The binder covers a surface of the ribonuclease P protein component where tyrosines and valines lie among lysines and arginines, spread over helices, strands and loops. It is a 71-residue helical minibinder that meets this surface mainly with its first helix. All structures and binding outcomes here are computed predictions, not measurements.

Target sequence: MDYRLDKTRRIINNNEYRLVYKHGKYEVGRLCVLYRMPVAKQKTRIGFVTGKKVGCAVERNRARRLMKEVYRLNQHQIREGYHIVIVGRGPLKDATYERAEKEILYLLRKSKLLV

Starting binder sequence: EENLTKDEAFLEFIALGMELFARYQDAGGEDLSIFSREDVEEVRRLAERGLGGDLSDFNPEFAEFIRALLQ

Predicted structure:
């Protein structure tokens, strides 16, 4: 089963991340923070970031996979024309899929990123 | 951790810096005393390694927070 986010849909380099932080708007949730920046006439790309506050390397990898899975299963609802970064906060380590999905969809809606 | 690549340190800097910035905003955006010395030292290390200490490309509000945190 191929549900992978295509590499053309991922933010790859540091400069792309820097631009999102420099020009983007953000929304804060309990489990994560969502940044987004409009990019005219481009397909939407996303990056997932976790730091040491989420936990050890294994926990951080699982948290990134959780955010990625939520986005992947809901990407049909996402507007084109944005670079998005989702940053996992500490409580994401212990979140269920359902809780993470609810919050990420809420942040996407609040950010006006849902079609 | 001392052996992080520049790119790895940059990504870790974003993750930690954004988490602390979110906590700062949740707390009203005025109280830097809520952060441990360990957190401040780690942000400093990651900023030096990943950015060479250069915050000019970041959102000004975030950059100001980081500068105040590292004072």
């Amino acid at each position: 089963m191929d549900y992978r986010l295509d590499k053309t849909r991922r933010i790859i380099n540091n400069n792309e991340y820097r631009l999102v932080y420099k020009h983007g708007k953000y929304e804060v949730g309990r489990l994560c923070v969502l940044y987004r920046m409009p990019v005219a006439k481009q397909k939407t790309r996303i990056g997932f970031v976790t730091g040491k506050k989420v936990g050890c390397a294994v926990e951080r990898n699982r948290a990134r996979r959780l955010m990625k899975e939520v986005y992947r299963l809901n990407q049909h609802q996402i507007r084109e024309g944005y670079h998005i970064v989702i940053v996992g906060r500490g409580p994401l380590k212990d979140a269920t899929y359902e809780r993470a999905e609810k919050e990420i969809l809420y942040l996407l809606r609040k950010s006006k990123l849902l079609v | 951790e001392e052996n992080l690549t520049k790119d790895e340190a940059f990504l870790e800097f974003i993750a930690l810096g954004m988490e602390l910035f979110a906590r700062y905003q949740d707390a009203g955006g005025e109280d830097l005393s809520i952060f441990s010395r360990e957190d401040v030292e780690e942000v400093r290390r990651l900023a030096e390694r990943g950015l060479g200490g250069d915050l000019s490309d970041f959102n000004p509000e975030f950059a100001e927070f980081i500068r105040a945190l590292l004072q």

Each design mutates the reference, the best binder so far, and is compared with it.

## Design 1: positions 19 and 57

Glu19 to Arg and Asp57 to Ile replace binder acids that form salt bridges with target Arg89 and Arg18, respectively. Predicted affinity is lower, and the starting binder remains the reference. No reliable binding geometry emerges. Poorer charge matching is a likely cause, though the mutations cannot be judged separately.

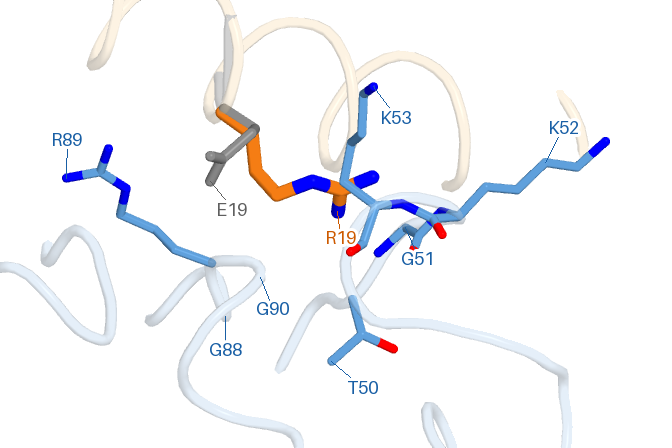
Glu19 to Arg, overlaid on the reference pose, with the old side chain gray, the new one orange, and target residues including Lys53 and Arg89 blue. These views use one predicted model apiece and draw its polar contacts as dashes; the text follows the consensus of the predictions, so the two can differ.

## Design 2: position 14

Ile14 to Asn changes a first-helix residue resting against target Tyr21. The result is a predicted gain, and this becomes the reference. Asparagine still meets Tyr21, while binder Met18 gains contact with target Tyr26 and binder Phe58 leaves Tyr21. These shifts do not clearly explain the gain.

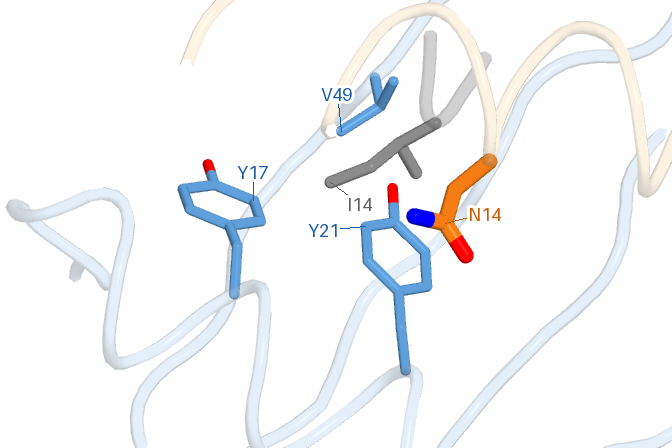
Ile14 to Asn beside target Tyr17, Tyr21 and Val49.

## Design 3: position 19

Glu19 to Gln alters a first-helix residue that lies against target Lys53, pairs with Arg89 and hydrogen-bonds to the Gly90 backbone. A large predicted loss follows, and the binder cannot be placed with confidence. Because glutamine is similar in size, the negative charge probably matters most.

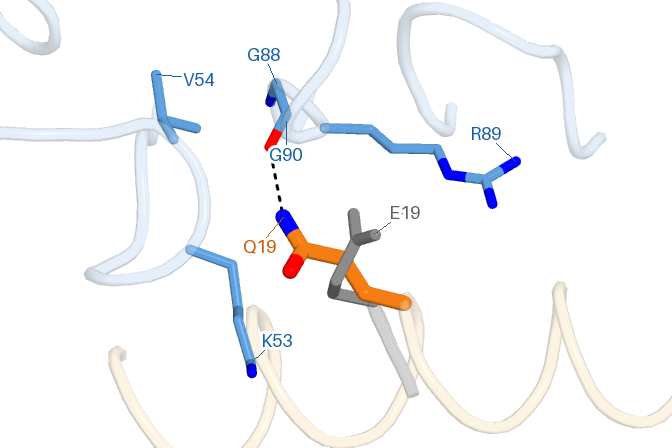
Glu19 to Gln with target Lys53, Arg89 and Gly90.

## Design 4: position 10

Phe10 to His swaps the first-helix ring that sits against target Arg18 and Tyr21. The design comes out behind in the prediction. Its contacts are uncertain, but the smaller, more polar ring may cover this patch less well.

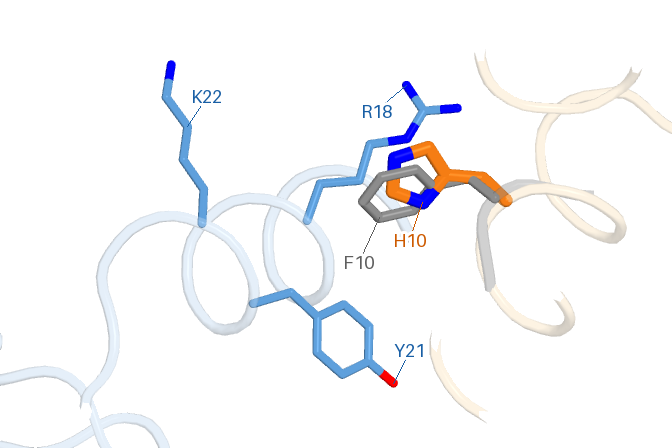
Phe10 to His near target Arg18, Tyr21 and Lys22.

## Design 5: position 2

Glu2 to Asp shortens a loop residue with no consistent target contact. Predicted affinity is essentially unchanged, so the mutation is not kept. Aspartate forms a salt bridge with target Lys52, which may be worth little so near a potentially mobile chain end.

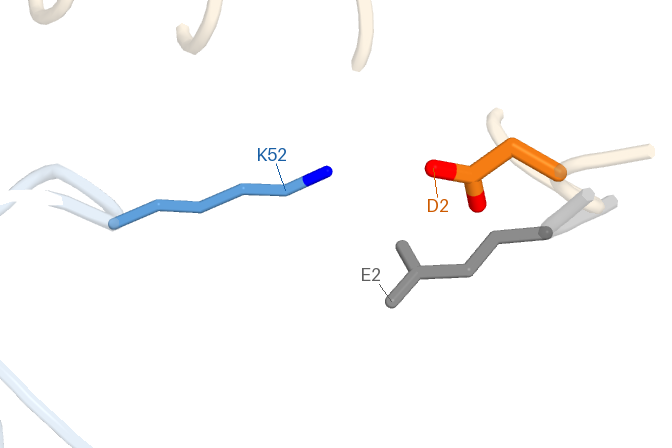
Glu2 to Asp with target Lys52.

## Design 6: positions 10 and 26

Phe10 to Glu replaces the ring against target Arg18 and Tyr21, while Asp26 to Asn neutralizes a first-helix partner of target Arg89. Together they are predicted to weaken binding, with no dependable pose. Lost aromatic packing, lost charge pairing or both could be responsible.

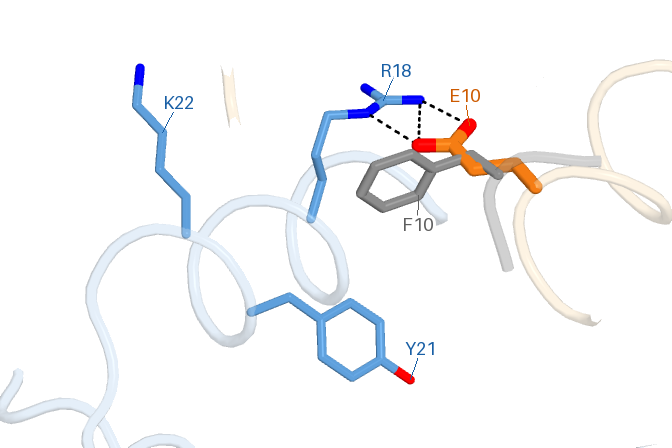
Phe10 to Glu beside target Arg18, Tyr21 and Lys22.

## Design 7: position 10

Phe10 to Tyr adds a hydroxyl to the ring contacting target Arg18 and Tyr21. The prediction is about level, and phenylalanine stays. Tyrosine keeps the same partners, suggesting that a six-membered aromatic ring is what suits this patch.

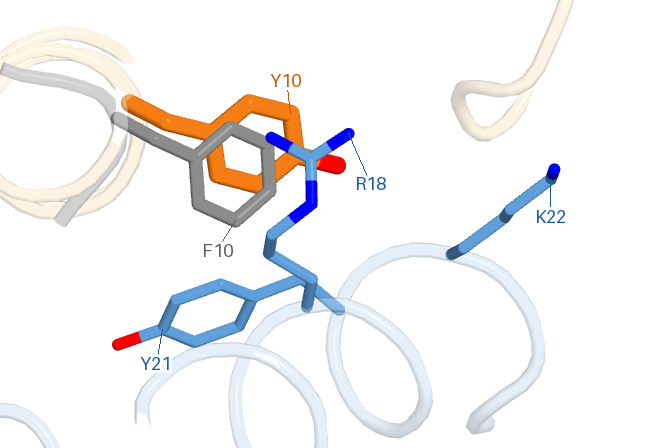
Phe10 to Tyr with target Arg18, Tyr21 and Lys22.

## Design 8: position 12

Glu12 to Leu changes a first-helix residue that only grazes target Thr50, Gly51 and Lys52. This brings a predicted loss and leaves the pose unresolved. Such light contacts hardly explain it, though the acid may help through longer-range attraction to the basic surface.

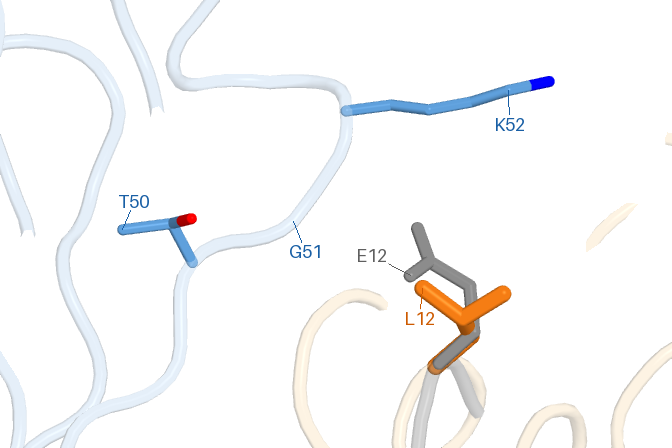
Glu12 to Leu near target Thr50, Gly51 and Lys52.

## Design 9: positions 19 and 26

Glu19 to Trp and Asp26 to Gln replace the acids paired with target Arg89. Predicted affinity is much lower, and no trustworthy arrangement is found. Design 3 suggests that losing the charge at position 19 could suffice, but tryptophan's bulk and the second mutation may contribute.

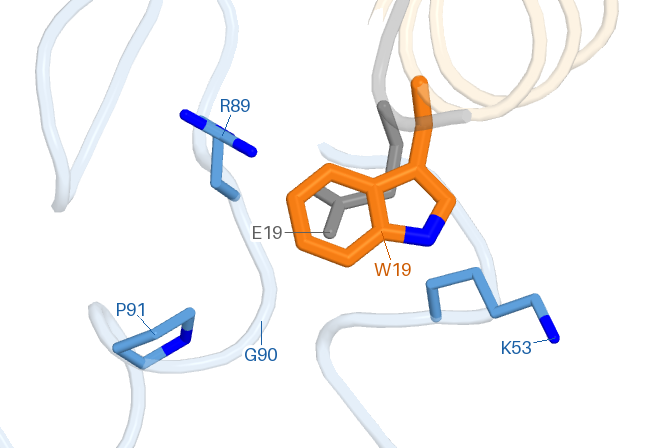
Glu19 to Trp with target Lys53, Arg89, Gly90 and Pro91.

## Design 10: positions 26 and 57

Asp26 to Glu lengthens an acid paired with target Arg89, and Asp57 to Gln changes a loop residue that now rests on target Lys22. The design comes out far ahead in the prediction, and both mutations enter the reference.

Glu26 forms salt bridges with target Arg30 and Arg89, and Gln57 hydrogen-bonds to target Arg18. Binder Glu12 settles against target Gly51, while binder Phe58 packing and an Asn59 backbone hydrogen bond engage target Tyr21. Longer reach and a better-seated loop may both help, but neither mutation is tested alone.

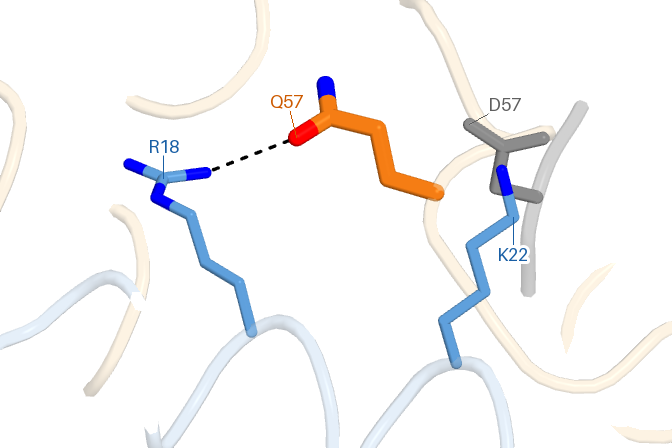
Asp57 to Gln near target Arg18 and Lys22, with the earlier binder overlaid on the new pose.

## Design 11: position 18

Met18 to Leu alters the first-helix residue lying across Tyr26, Val33 and Tyr35 on the target's strands. The predicted loss is large. Leucine retains only Tyr35, and binder Glu12, Asn14 and Glu19 lose their links to target Gly51, Tyr35 and Gly90, respectively. A shorter, branched side chain probably cannot fit this surface as flexible methionine does.

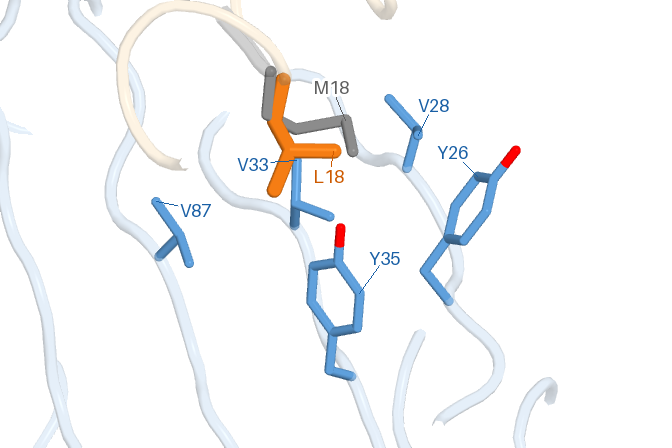
Met18 to Leu among target Tyr26, Val28, Val33, Tyr35 and Val87.

## Design 12: position 61

Glu61 to Met replaces a third-helix residue hydrogen-bonded to target Tyr26. The mutation is predicted to weaken binding. Methionine only brushes Tyr26, binder Phe21 leaves that ring, and binder Asn59 loses its backbone bond to target Tyr21. The glutamate's hydrogen bond likely steadies this edge of the interface.

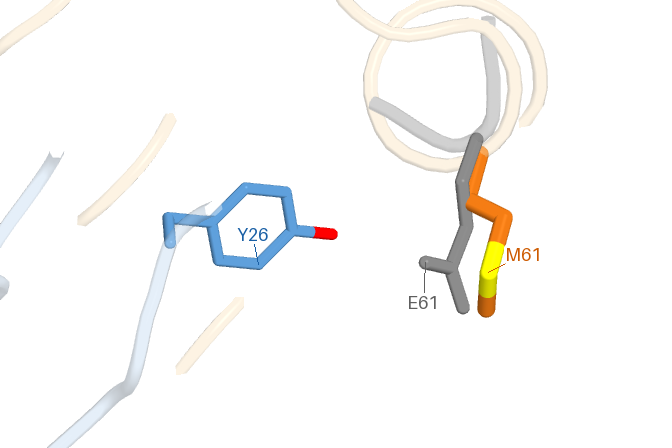
Glu61 to Met beside target Tyr26.

## Design 13: position 57

Gln57 to Trp changes the loop residue hydrogen-bonded to target Arg18. Predicted affinity holds about steady, and the reference stands. Tryptophan lies against target Arg18 and Lys22 and makes a backbone hydrogen bond with the latter. Losses elsewhere may offset this: binder Asp7 no longer pairs with Arg18, and binder Phe21 leaves target Tyr26.

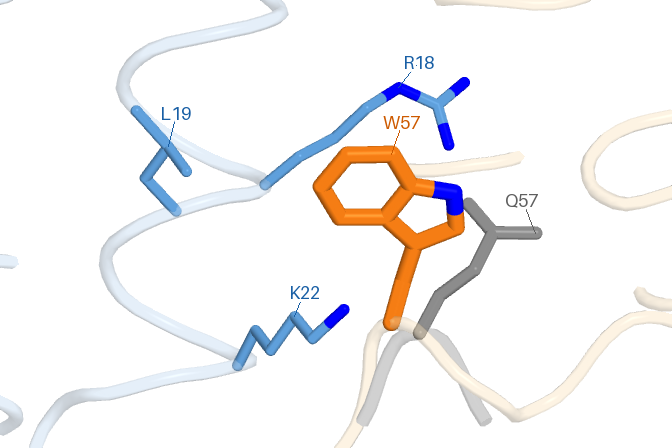
Gln57 to Trp with target Arg18, Leu19 and Lys22.

## Design 14: position 14

Asn14 to Thr alters a binder residue that touches target Tyr21 and, in this reference, hydrogen-bonds to target Tyr35. The design falls behind in the prediction. Threonine keeps only Tyr21, and binder Leu11, Met18 and Glu26 lose target Tyr17, Val33 and Arg30, respectively. Like the original isoleucine, threonine branches next to the backbone, which may fit poorly here.

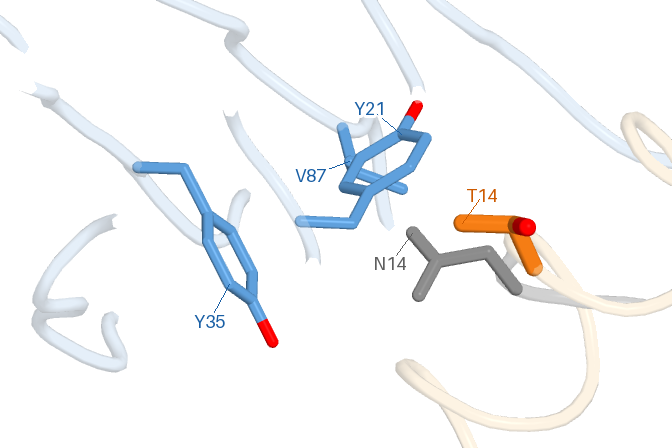
Asn14 to Thr near target Tyr21, Tyr35 and Val87.

## Design 15: position 57

Gln57 to Phe puts a ring in place of the amide bonded to target Arg18. Predicted affinity is lower. Phenylalanine makes a backbone hydrogen bond with target Lys22, but binder Phe21 leaves target Tyr26 and binder Asn59 loses its bond to target Tyr21. Glutamine and tryptophan both preserve that bond and reach Arg18, which may explain the difference.

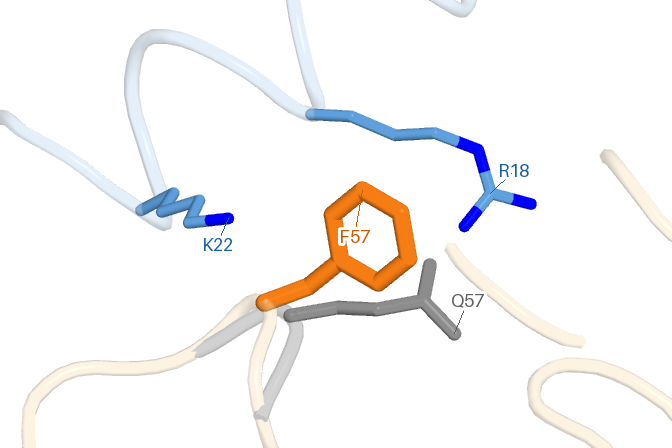
Gln57 to Phe beside target Arg18 and Lys22.

## Design 16: position 49

Arg49 to Lys changes a second-helix residue with no lasting hold on the target. The prediction is about the same, and arginine is retained. Lysine also finds no regular partner, as might be expected of a conservative swap outside the contact surface.

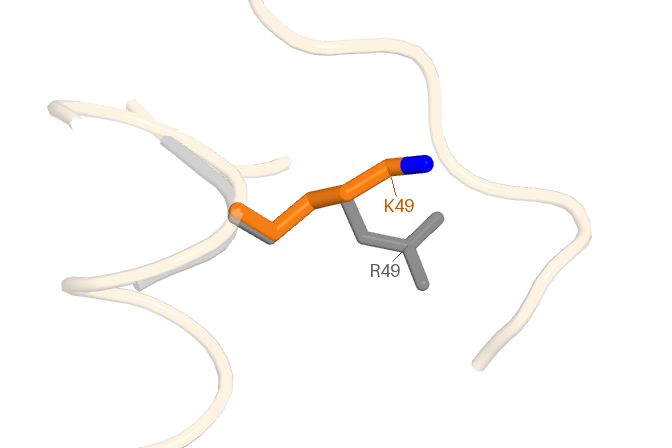
Arg49 to Lys, with no target residue close enough to show.

## Design 17: position 58

Phe58 to Ile replaces a loop ring resting on target Tyr21. Predicted affinity is higher, and this becomes the reference. Isoleucine only skims target Tyr21 and Lys22, while binder Asn59 gains a hydrogen bond to the target Gly24 backbone. Binder Asn14 loses its bond to target Tyr35, and Glu26 its bridge to target Arg30. The smaller side chain may let the loop settle well enough to outweigh these losses.

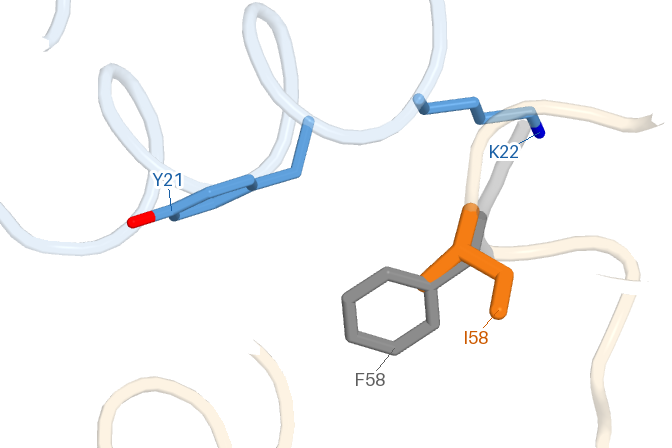
Phe58 to Ile near target Tyr21 and Lys22.

## What the predictions favor

Design 17 is the best overall, far ahead of the start in predicted affinity. It carries Ile14 to Asn, Asp26 to Glu, Asp57 to Gln and Phe58 to Ile.

Final binder sequence: EENLTKDEAFLEFNALGMELFARYQEAGGEDLSIFSREDVEEVRRLAERGLGGDLSQINPEFAEFIRALLQ

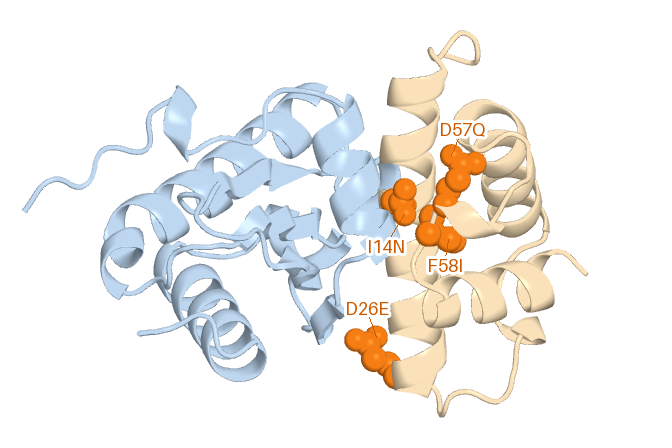
The final complex, with the target pale blue, the binder pale orange and side chains that differ from the start as orange spheres.

The predictions favor a first helix that combines acids with closely fitted nonpolar side chains. The clearest preferences are binder Glu19, paired with target Arg89, and binder Met18, against target Val33 and Tyr35. Even conservative mutations at either bring large predicted losses. Position 10 suits phenylalanine or tyrosine against target Arg18 and Tyr21, and position 14 suits asparagine. Glutamate is preferred at 12, and at 61 for its hydrogen bond to target Tyr26.

Binder Glu26 and Gln57 are favored as a pair facing target arginines, with tryptophan tolerated at 57. Isoleucine is preferred to phenylalanine at 58, possibly because it helps the loop meet the target backbone. The predictions argue against removing the charge at 19, branched replacements such as leucine at 18 or threonine at 14, histidine at 10, phenylalanine at 57, and nonpolar substitutes for the acids at 12 and 61.